How could a small helical protein cover a patch of leucines and aromatic rings while also accommodating the charged and polar groups set right beside them? That was the chemical problem posed by this site on a DUF924-domain-containing protein from Penicillium subrubescens. Burying a greasy surface is generally favorable, but taking water away from a charge carries a cost unless a suitable partner replaces it.

The target had this sequence: MAPKTYKDVLDFWFGAKSSRDYLRPKPFWYGSPADDKYVRKHLSECYEAARDGTLDHWRVRGKGEGALTLILLLDQVPRNIFRDTPEAYATDSKAVSVSRYAIERDSL

The starting design was a minibinder of 74 residues: MLKPKEIAEAALARFKEEQPDFKNMSPEEATELLYDYFLKEAAENGVSEDDEEAQGYREAVLVLFQLFDLRPLQ

Backbone model:
Amino acid sequence: MAPKTYKDVLDFWFGAKSSRDYLRPKPFWYGSPADDKYVRKHLSECYEAARDGTLDHWRVRGKGEGALTLILLLDQVPRNIFRDTPEAYATDSKAVSVSRYAIERDSL
Amino acid sequence: MLKPKEIAEAALARFKEEQPDFKNMSPEEATELLYDYFLKEAAENGVSEDDEEAQGYREAVLVLFQLFDLRPLQ
């Protein structure tokens, strides 16, 4: 099922908290074109929403989890989706802005 | 005893201090090693591996580490 909440995105990216590989690097983070297709299938819609500002309210949701998810979607996810293209880096400045906003609020 | 947030931040600081050449590692290698620092720091402070607050701060430190410390220069 495609992720629809920031908690769903975090569970997709880091794995279930009960799993043996929770928080350990996942092959798809740095992997092959097939892994990039997997990330694109599940997260491209969320990435586009984050890029376009429709998820900006996540900056204040949870105890930092919403902001963290936005940073993930804007920094790491496009490197998978748009590997080897300039688009991979197109939202880097927004990711930095979200992180600074969250740090200033003591959310992160 | 450090709180969960302080434990995660201390783990990263200790990692950087002890592994000053971490940018020469692959991102996967650096992240795996940093994870071991999280476990070591939590154990030294008596915090369970399964503590939900500690896990949340580990996620945060990992994302910020990728954004600020492992981000390519151009």
């Amino acid at each position: 099922m495609a992720p629809k909440t920031y908690k769903d995105v975090l569970d997709f990216w880091f794995g279930a908290k009960s799993s043996r590989d929770y928080l350990r690097p996942k092959p798809f983070w740095y992997g092959s074109p097939a892994d990039d297709k997997y990330v694109r299938k599940h997260l491209s819609e969320c990435y586009e929403a984050a890029r376009d500002g429709t998820l900006d309210h996540w900056r204040v949701r949870g105890k930092g989890e919403g902001a963290l998810t936005l940073i993930l979607l804007l920094d790491q996810v496009p490197r998978n989706i748009f590997r080897d293209t300039p688009e991979a880096y197109a939202t880097d400045s927004k990711a930095v802005s979200v992180s600074r906003y969250a740090i200033e609020r003591d959310s992160l | 005893m450090l709180k969960p947030k302080e434990i995660a931040e201390a783990a990263l600081a200790r990692f950087k201090e002890e592994q000053p050449d971490f940018k020469n590692m692959s991102p996967e290698e650096a992240t795996e090693l940093l994870y071991d620092y999280f476990l070591k720091e939590a154990a030294e402070n008596g915090v369970s591996e399964d503590d939900e607050e500690a896990q949340g701060y580990r996620e945060a430190v990992l994302v910020l580490f990728q954004l600020f410390d492992l981000r390519p220069l151009q």

Every structure and outcome here came from computational prediction and an assessment of the modelled interface, and none was measured.

At the outset, the binder's second helix lay against target L23, R24, P25 and Y30. Its third helix crossed target F14, L68, I71 and V96, and the loop that followed reached target R79 and D92. Each trial mutated the best design so far, called the parent sequence, and was compared with it.

## Trial 1: Position 60

A60->F gave a poorer predicted binder. In the parent sequence, this alanine on the third helix rested against target L68. With phenylalanine, the binder could not be placed reliably on the target. The ring may have needed more room than this spot offered, however hydrophobic the surroundings.

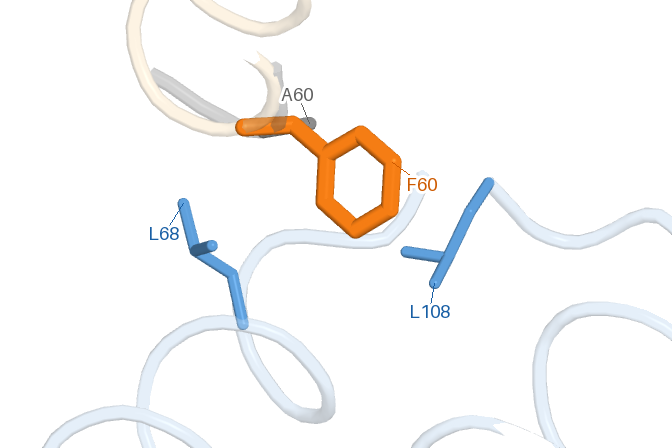
A60->F is shown near target L68 and L108, with the old side chain gray, the new one orange and target residues blue. Dashes in these pictures mark polar contacts in a single prediction; some don't hold up in repeat predictions, and the text doesn't count them.

## Trial 2: Position 27

P27->W, on the second helix, made the design a poorer predicted binder. Proline had touched target Y30, while tryptophan reached W29 and Q76 as well. The broader contact did not explain the decline, and the starting design remained the parent sequence.

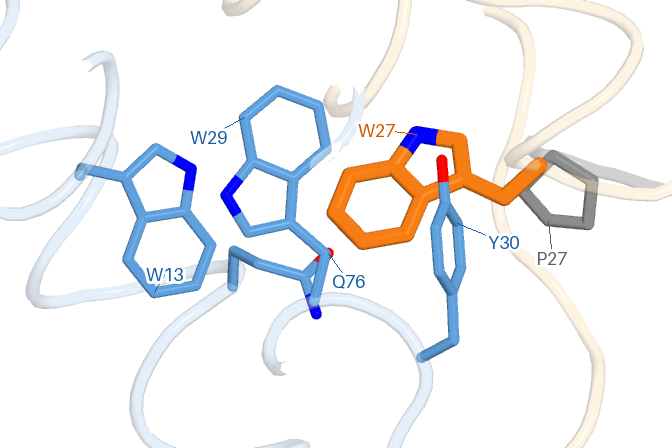
P27->W is shown with target W13, W29, Y30 and Q76.

## Trial 3: Positions 28, 31 and 71

E28->Q + T31->I + R71->H produced a better predicted binder. On the second helix, Q28 kept the contact with target Y30, and I31 extended threonine's contact with target P25 to W29 and Y30.

In the binder's loop, R71 had formed a salt bridge with target D92 but sat near the positive charge of target R79. Histidine instead hydrogen-bonded to target D75 and Q76 and lay against R79. Relief of repulsion, new hydrogen bonds or broader packing could each have helped. All three mutations were carried forward.

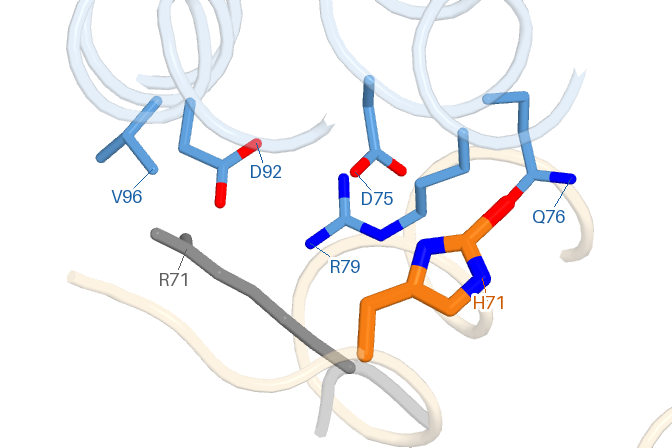
R71->H is shown among target D75, Q76, R79, D92 and V96.

## Trial 4: Positions 31 and 39

With I31->E + L39->M, the design was a far better predicted binder. Glutamate gave up isoleucine's packing against target P25 and W29, but stayed against Y30 and formed a hydrogen bond to it. A carboxylate is a natural partner for a tyrosine hydroxyl.

Farther along the second helix, neither leucine nor methionine at 39 held a consistent target contact. Elsewhere, binder Q55 gained contact with target K17, binder L62 settled against target F14 and W29, and binder Q66 lost its hydrogen bond to Y30. The E31 bond was a plausible contributor, though it was never tested alone. Both mutations entered the parent sequence.

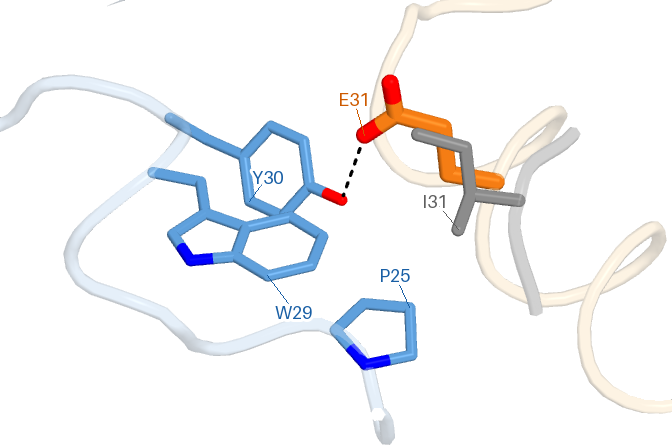
I31->E is shown beside target P25, W29 and Y30.

## Trial 5: Positions 38, 39 and 66

F38->V + M39->F + Q66->R yielded a far poorer predicted binder. Binder F38 had only grazed target L23, M39 had no lasting partner, and Q66 on the third helix had skimmed target D75 and Q76. No dependable model of the complex emerged, so the loss could not be traced to any one mutation.

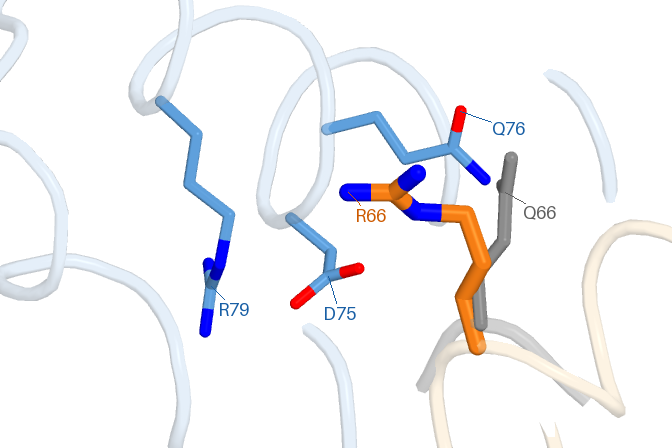
Q66->R is shown with target D75, Q76 and R79.

## Trial 6: Positions 64 and 73

L64->V + L73->V resulted in a far poorer predicted binder. L64 on the third helix had packed against target L108, and L73 in the loop against target D92 and V96. The valines only brushed L108 and V96, respectively. Binder Q55 also lost its packing with target K17, as did binder E59 with target Y22. Valine is hydrophobic but shorter than leucine, which suggested that reach mattered at one or both positions.

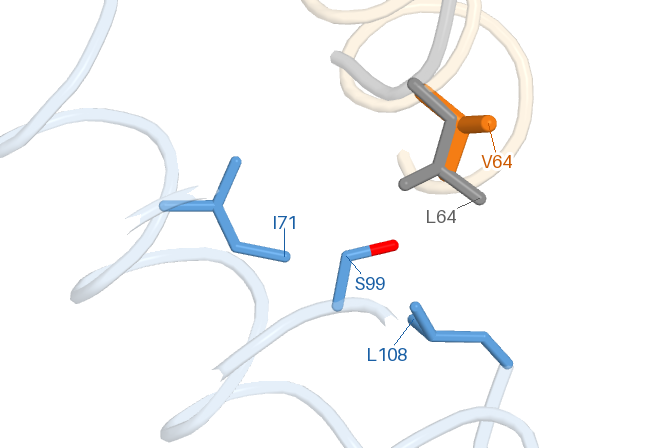
L64->V is shown near target I71, S99 and L108.

## Trial 7: Position 62

L62->Q on its own made a far poorer predicted binder. This third-helix leucine had leaned on the rings of target F14 and W29, and the glutamine variant had no trustworthy placement. A polar amide was probably ill suited to those aromatic neighbors, although an effect on the binder's own fold was also possible.

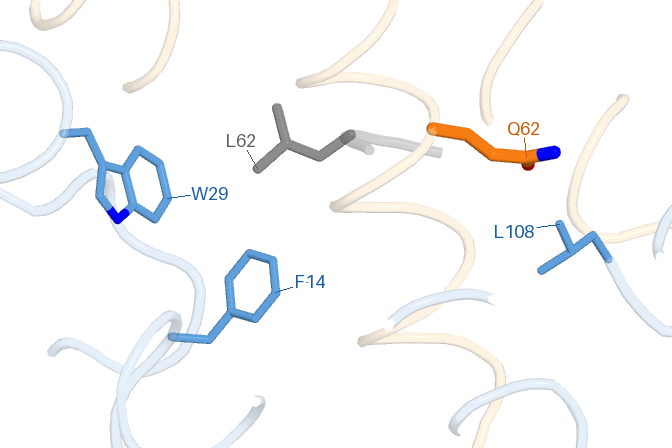
L62->Q is shown with target F14, W29 and L108.

## Trial 8: Positions 5, 59 and 68

The combination K5->Y + E59->Q + F68->L was a far poorer predicted binder. K5 on the first helix had scarcely reached target L108. On the third helix, E59 had contacted target F14 and Y22, hydrogen-bonding to the latter, while F68 had covered target V96 and S99. The variant's position on the target was uncertain. Losing the F68 ring might have mattered, but the effects could not be separated.

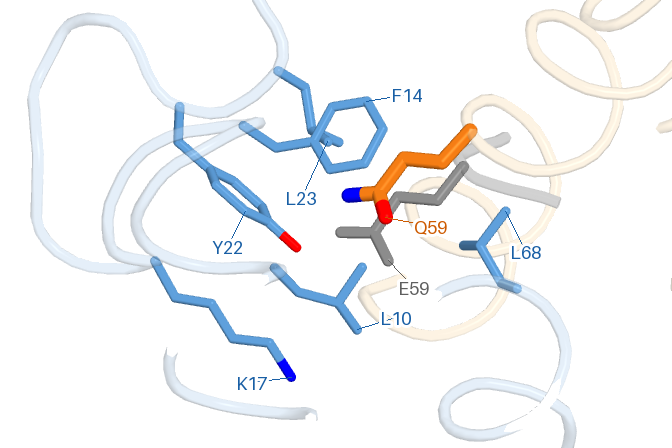
E59->Q is shown among target L10, F14, K17, Y22, L23 and L68.

## Trial 9: Position 38

F38->L left the design a far poorer predicted binder. The complex could no longer be modelled with confidence, a result that phenylalanine's faint contact with target L23 did not explain. Since valine here had also been part of a large loss, one inference was that the ring supported the binder's own helical packing.

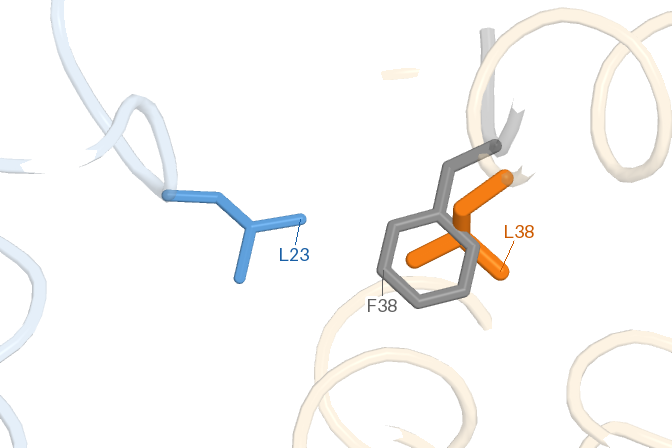
F38->L is shown near target L23, with the variant overlaid on the earlier design's pose.

## Trial 10: Positions 32 and 60

E32->I + A60->K gave a poorer predicted binder. Isoleucine on the second helix kept glutamate's contact with target P25. Lysine kept alanine's contact with target L68, added L108, and hydrogen-bonded to the backbone of target K63 and S107. However, binder Q55 came away from target K17, and binder L73 from target D92. As in the first trial, a larger residue at 60 may have disturbed the overall fit, though I32 could have shared the blame.

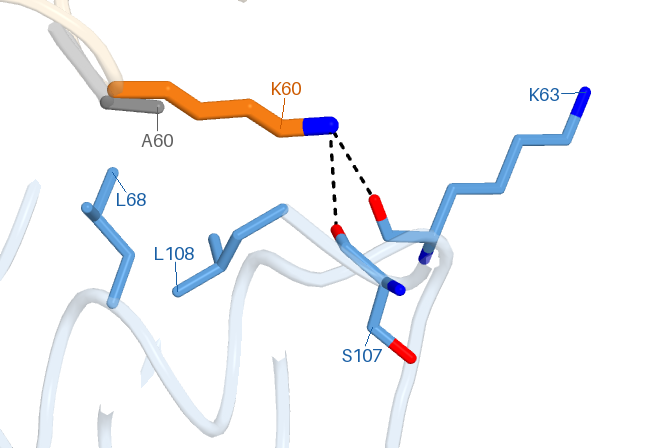
A60->K is shown with target K63, L68, S107 and L108.

## Trial 11: Positions 59 and 71

After E59->P + H71->W, the design was a far poorer predicted binder. Binder E59 had engaged target F14 and Y22, while H71 had nestled among target D75, Q76 and R79, hydrogen-bonded to D75. No convincing bound arrangement was found. Proline lacks the backbone hydrogen that helices use for bonding and may have distorted the third helix, or tryptophan may have crowded the polar patch.

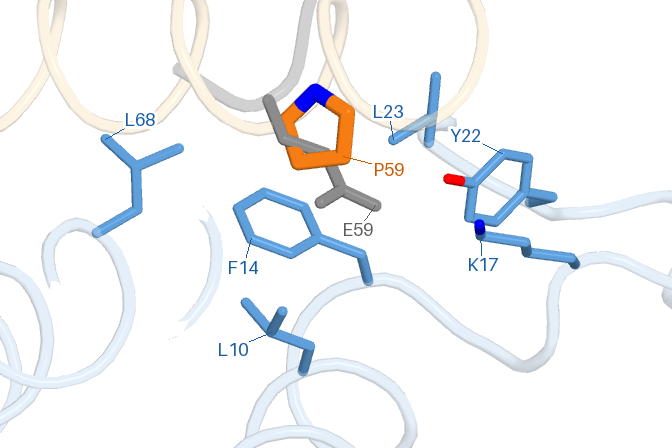
E59->P is shown with target L10, F14, K17, Y22, L23 and L68.

## Trial 12: Positions 35, 63 and 64

Y35->E + V63->T + L64->W produced a far poorer predicted binder. Y35 on the second helix had lain along target L23, R24 and P25. Binder V63 had fitted against target F14, L68 and I71, and binder L64 against target L108. The new model was too uncertain to reveal contacts. Trading a ring for a charge, putting a hydroxyl among hydrophobic groups and adding bulk were all possible causes.

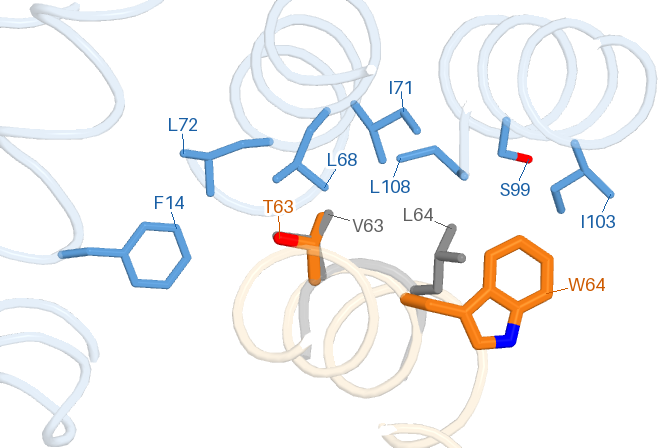
V63->T + L64->W is overlaid on the earlier design's pose, near target F14, L68, I71, L72, S99, I103 and L108.

## Trial 13: Position 59

E59->M made the design a better predicted binder. Methionine gave up glutamate's packing and hydrogen bond with target Y22, kept F14, and reached L10, L23 and L68. Nearby, binder Q55 exchanged target K17 for L23, while binder R58 lost its packing against L23.

A flexible, uncharged side chain apparently suited this hydrophobic cluster well enough to outweigh a lost hydrogen bond. M59 became part of the parent sequence.

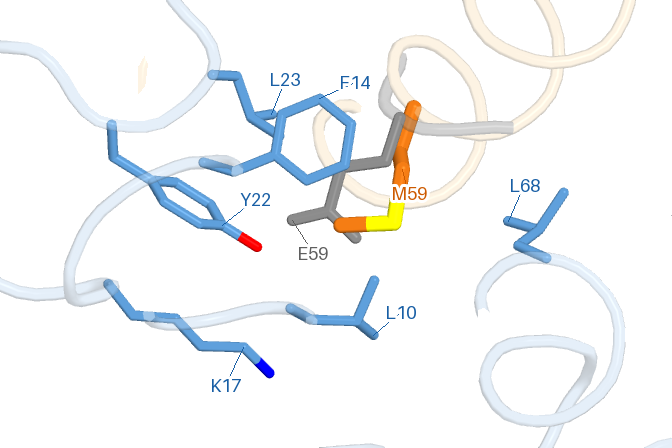
E59->M is shown amid target L10, F14, K17, Y22, L23 and L68.

## Trial 14: Position 58

R58->L, next door on the third helix, yielded a better predicted binder. Arginine had been left with only a glancing contact to target L23, whereas leucine packed against it, probably a better match for that nonpolar side chain. Binder E31, V63 and Q66 also gained packing with target P25, F14 and Q76, respectively, although binder L62 lost target W29. The mutation was kept.

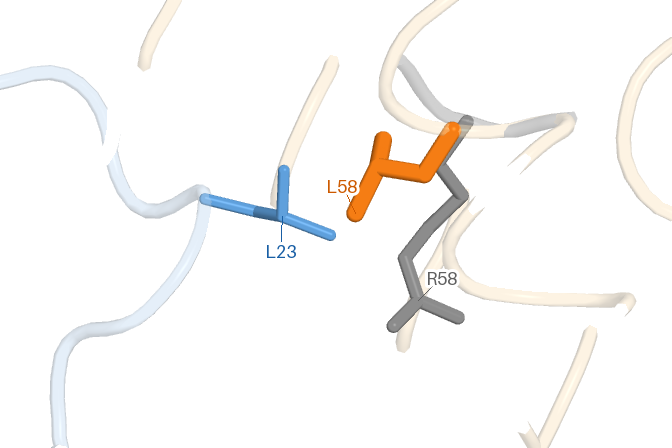
R58->L is shown beside target L23.

## Trial 15: Position 67

With L67->K, the design was about as good a predicted binder as the parent sequence. This third-helix leucine had contacted target I71, D75, A95 and V96, with a backbone hydrogen bond to D75. Lysine instead formed salt bridges with target D75 and D92, while approaching the positive R79. The new attractions seemed to be offset by repulsion and lost hydrophobic packing, and leucine stayed.

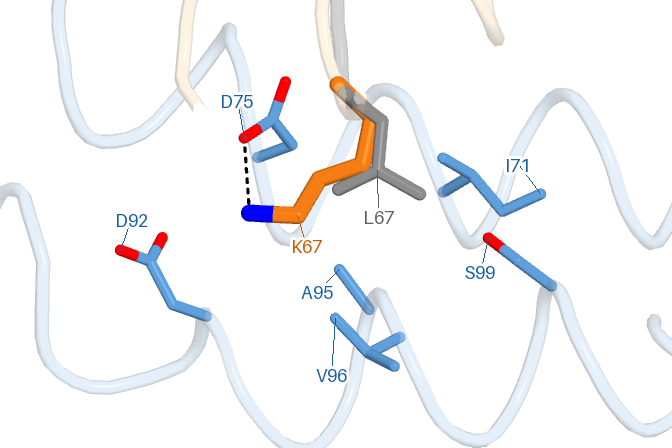
L67->K is shown with target I71, D75, D92, A95, V96 and S99.

## Trial 16: Position 28

Q28->M gave neither a better nor a poorer predicted binder. From the second helix, glutamine had touched target Y30, and methionine added P25, K26 and P27 of the target. The extra contacts brought no evident benefit, so the parent sequence kept Q28.

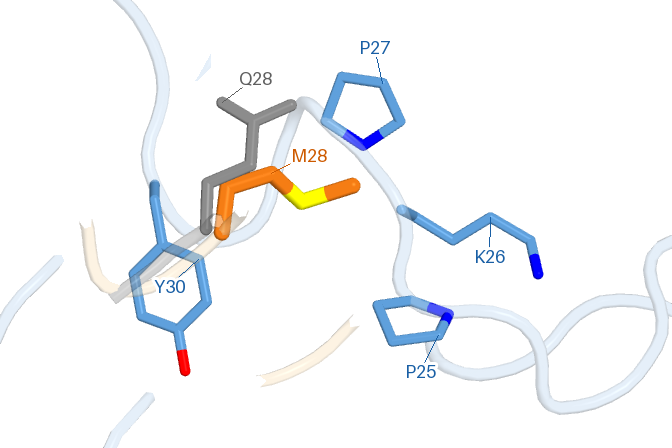
Q28->M is shown near target P25, K26, P27 and Y30.

## Trial 17: Position 66

Q66->K resulted in a comparable predicted binder. Lysine on the third helix retained glutamine's contact with target Q76 and added W29. Meanwhile, binder F68 lost its packing with target V96, and binder H71 with target Q76. These shifts may have cancelled out, and the mutation was not carried forward.

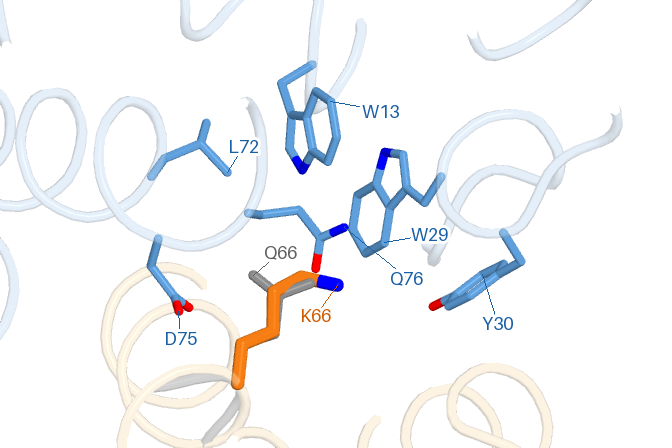
Q66->K is shown among target W13, W29, Y30, L72, D75 and Q76.

## What the predictions favored

The best design came from trial 14 and was a far better predicted binder than the start. It carried E28->Q + T31->E + L39->M + R58->L + E59->M + R71->H, and its interface was modelled with confidence.

Its sequence was: MLKPKEIAEAALARFKEEQPDFKNMSPQEAEELLYDYFMKEAAENGVSEDDEEAQGYLMAVLVLFQLFDLHPLQ

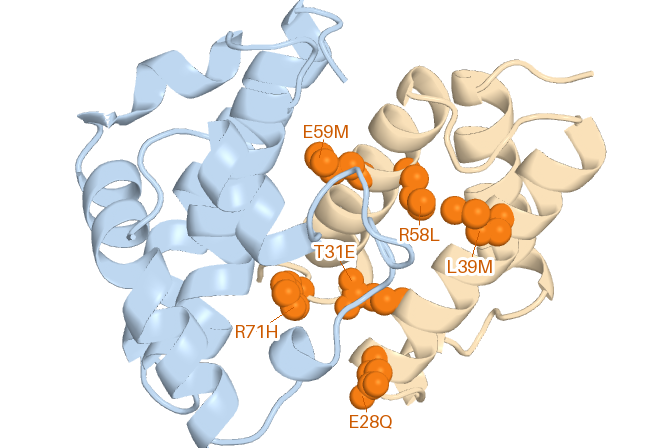
The whole final complex is shown with the target pale blue, the binder pale orange and the side chains that differ from the start as orange spheres.

The predictions favored a hydrophobic face on the binder's third helix. The clearest evidence came from single mutations: methionine at 59 for the cluster of target L10, F14, L23 and L68, leucine at 58 for target L23, and leucine rather than glutamine at 62. A small alanine suited position 60. Binder V63, L64, L67, F68 and the loop's L73 extended that face, although 67 tolerated lysine and the others were changed only in combinations.

Polar groups were favored where they had partners, with binder E31 bonding to target Y30 and binder H71 to target D75 and Q76, though each arrived alongside other mutations. On the second helix, aromatic Y35 covered the target's loop, and F38 was worth keeping despite hardly meeting the target.

The predictions argued against bulk at 27 or 60, a polar amide at 62, removing the ring at 38, and shortening 64 and 73 together. Added contact alone was no guarantee of better predicted binding: the favored side chains matched their part of the target in both size and polarity.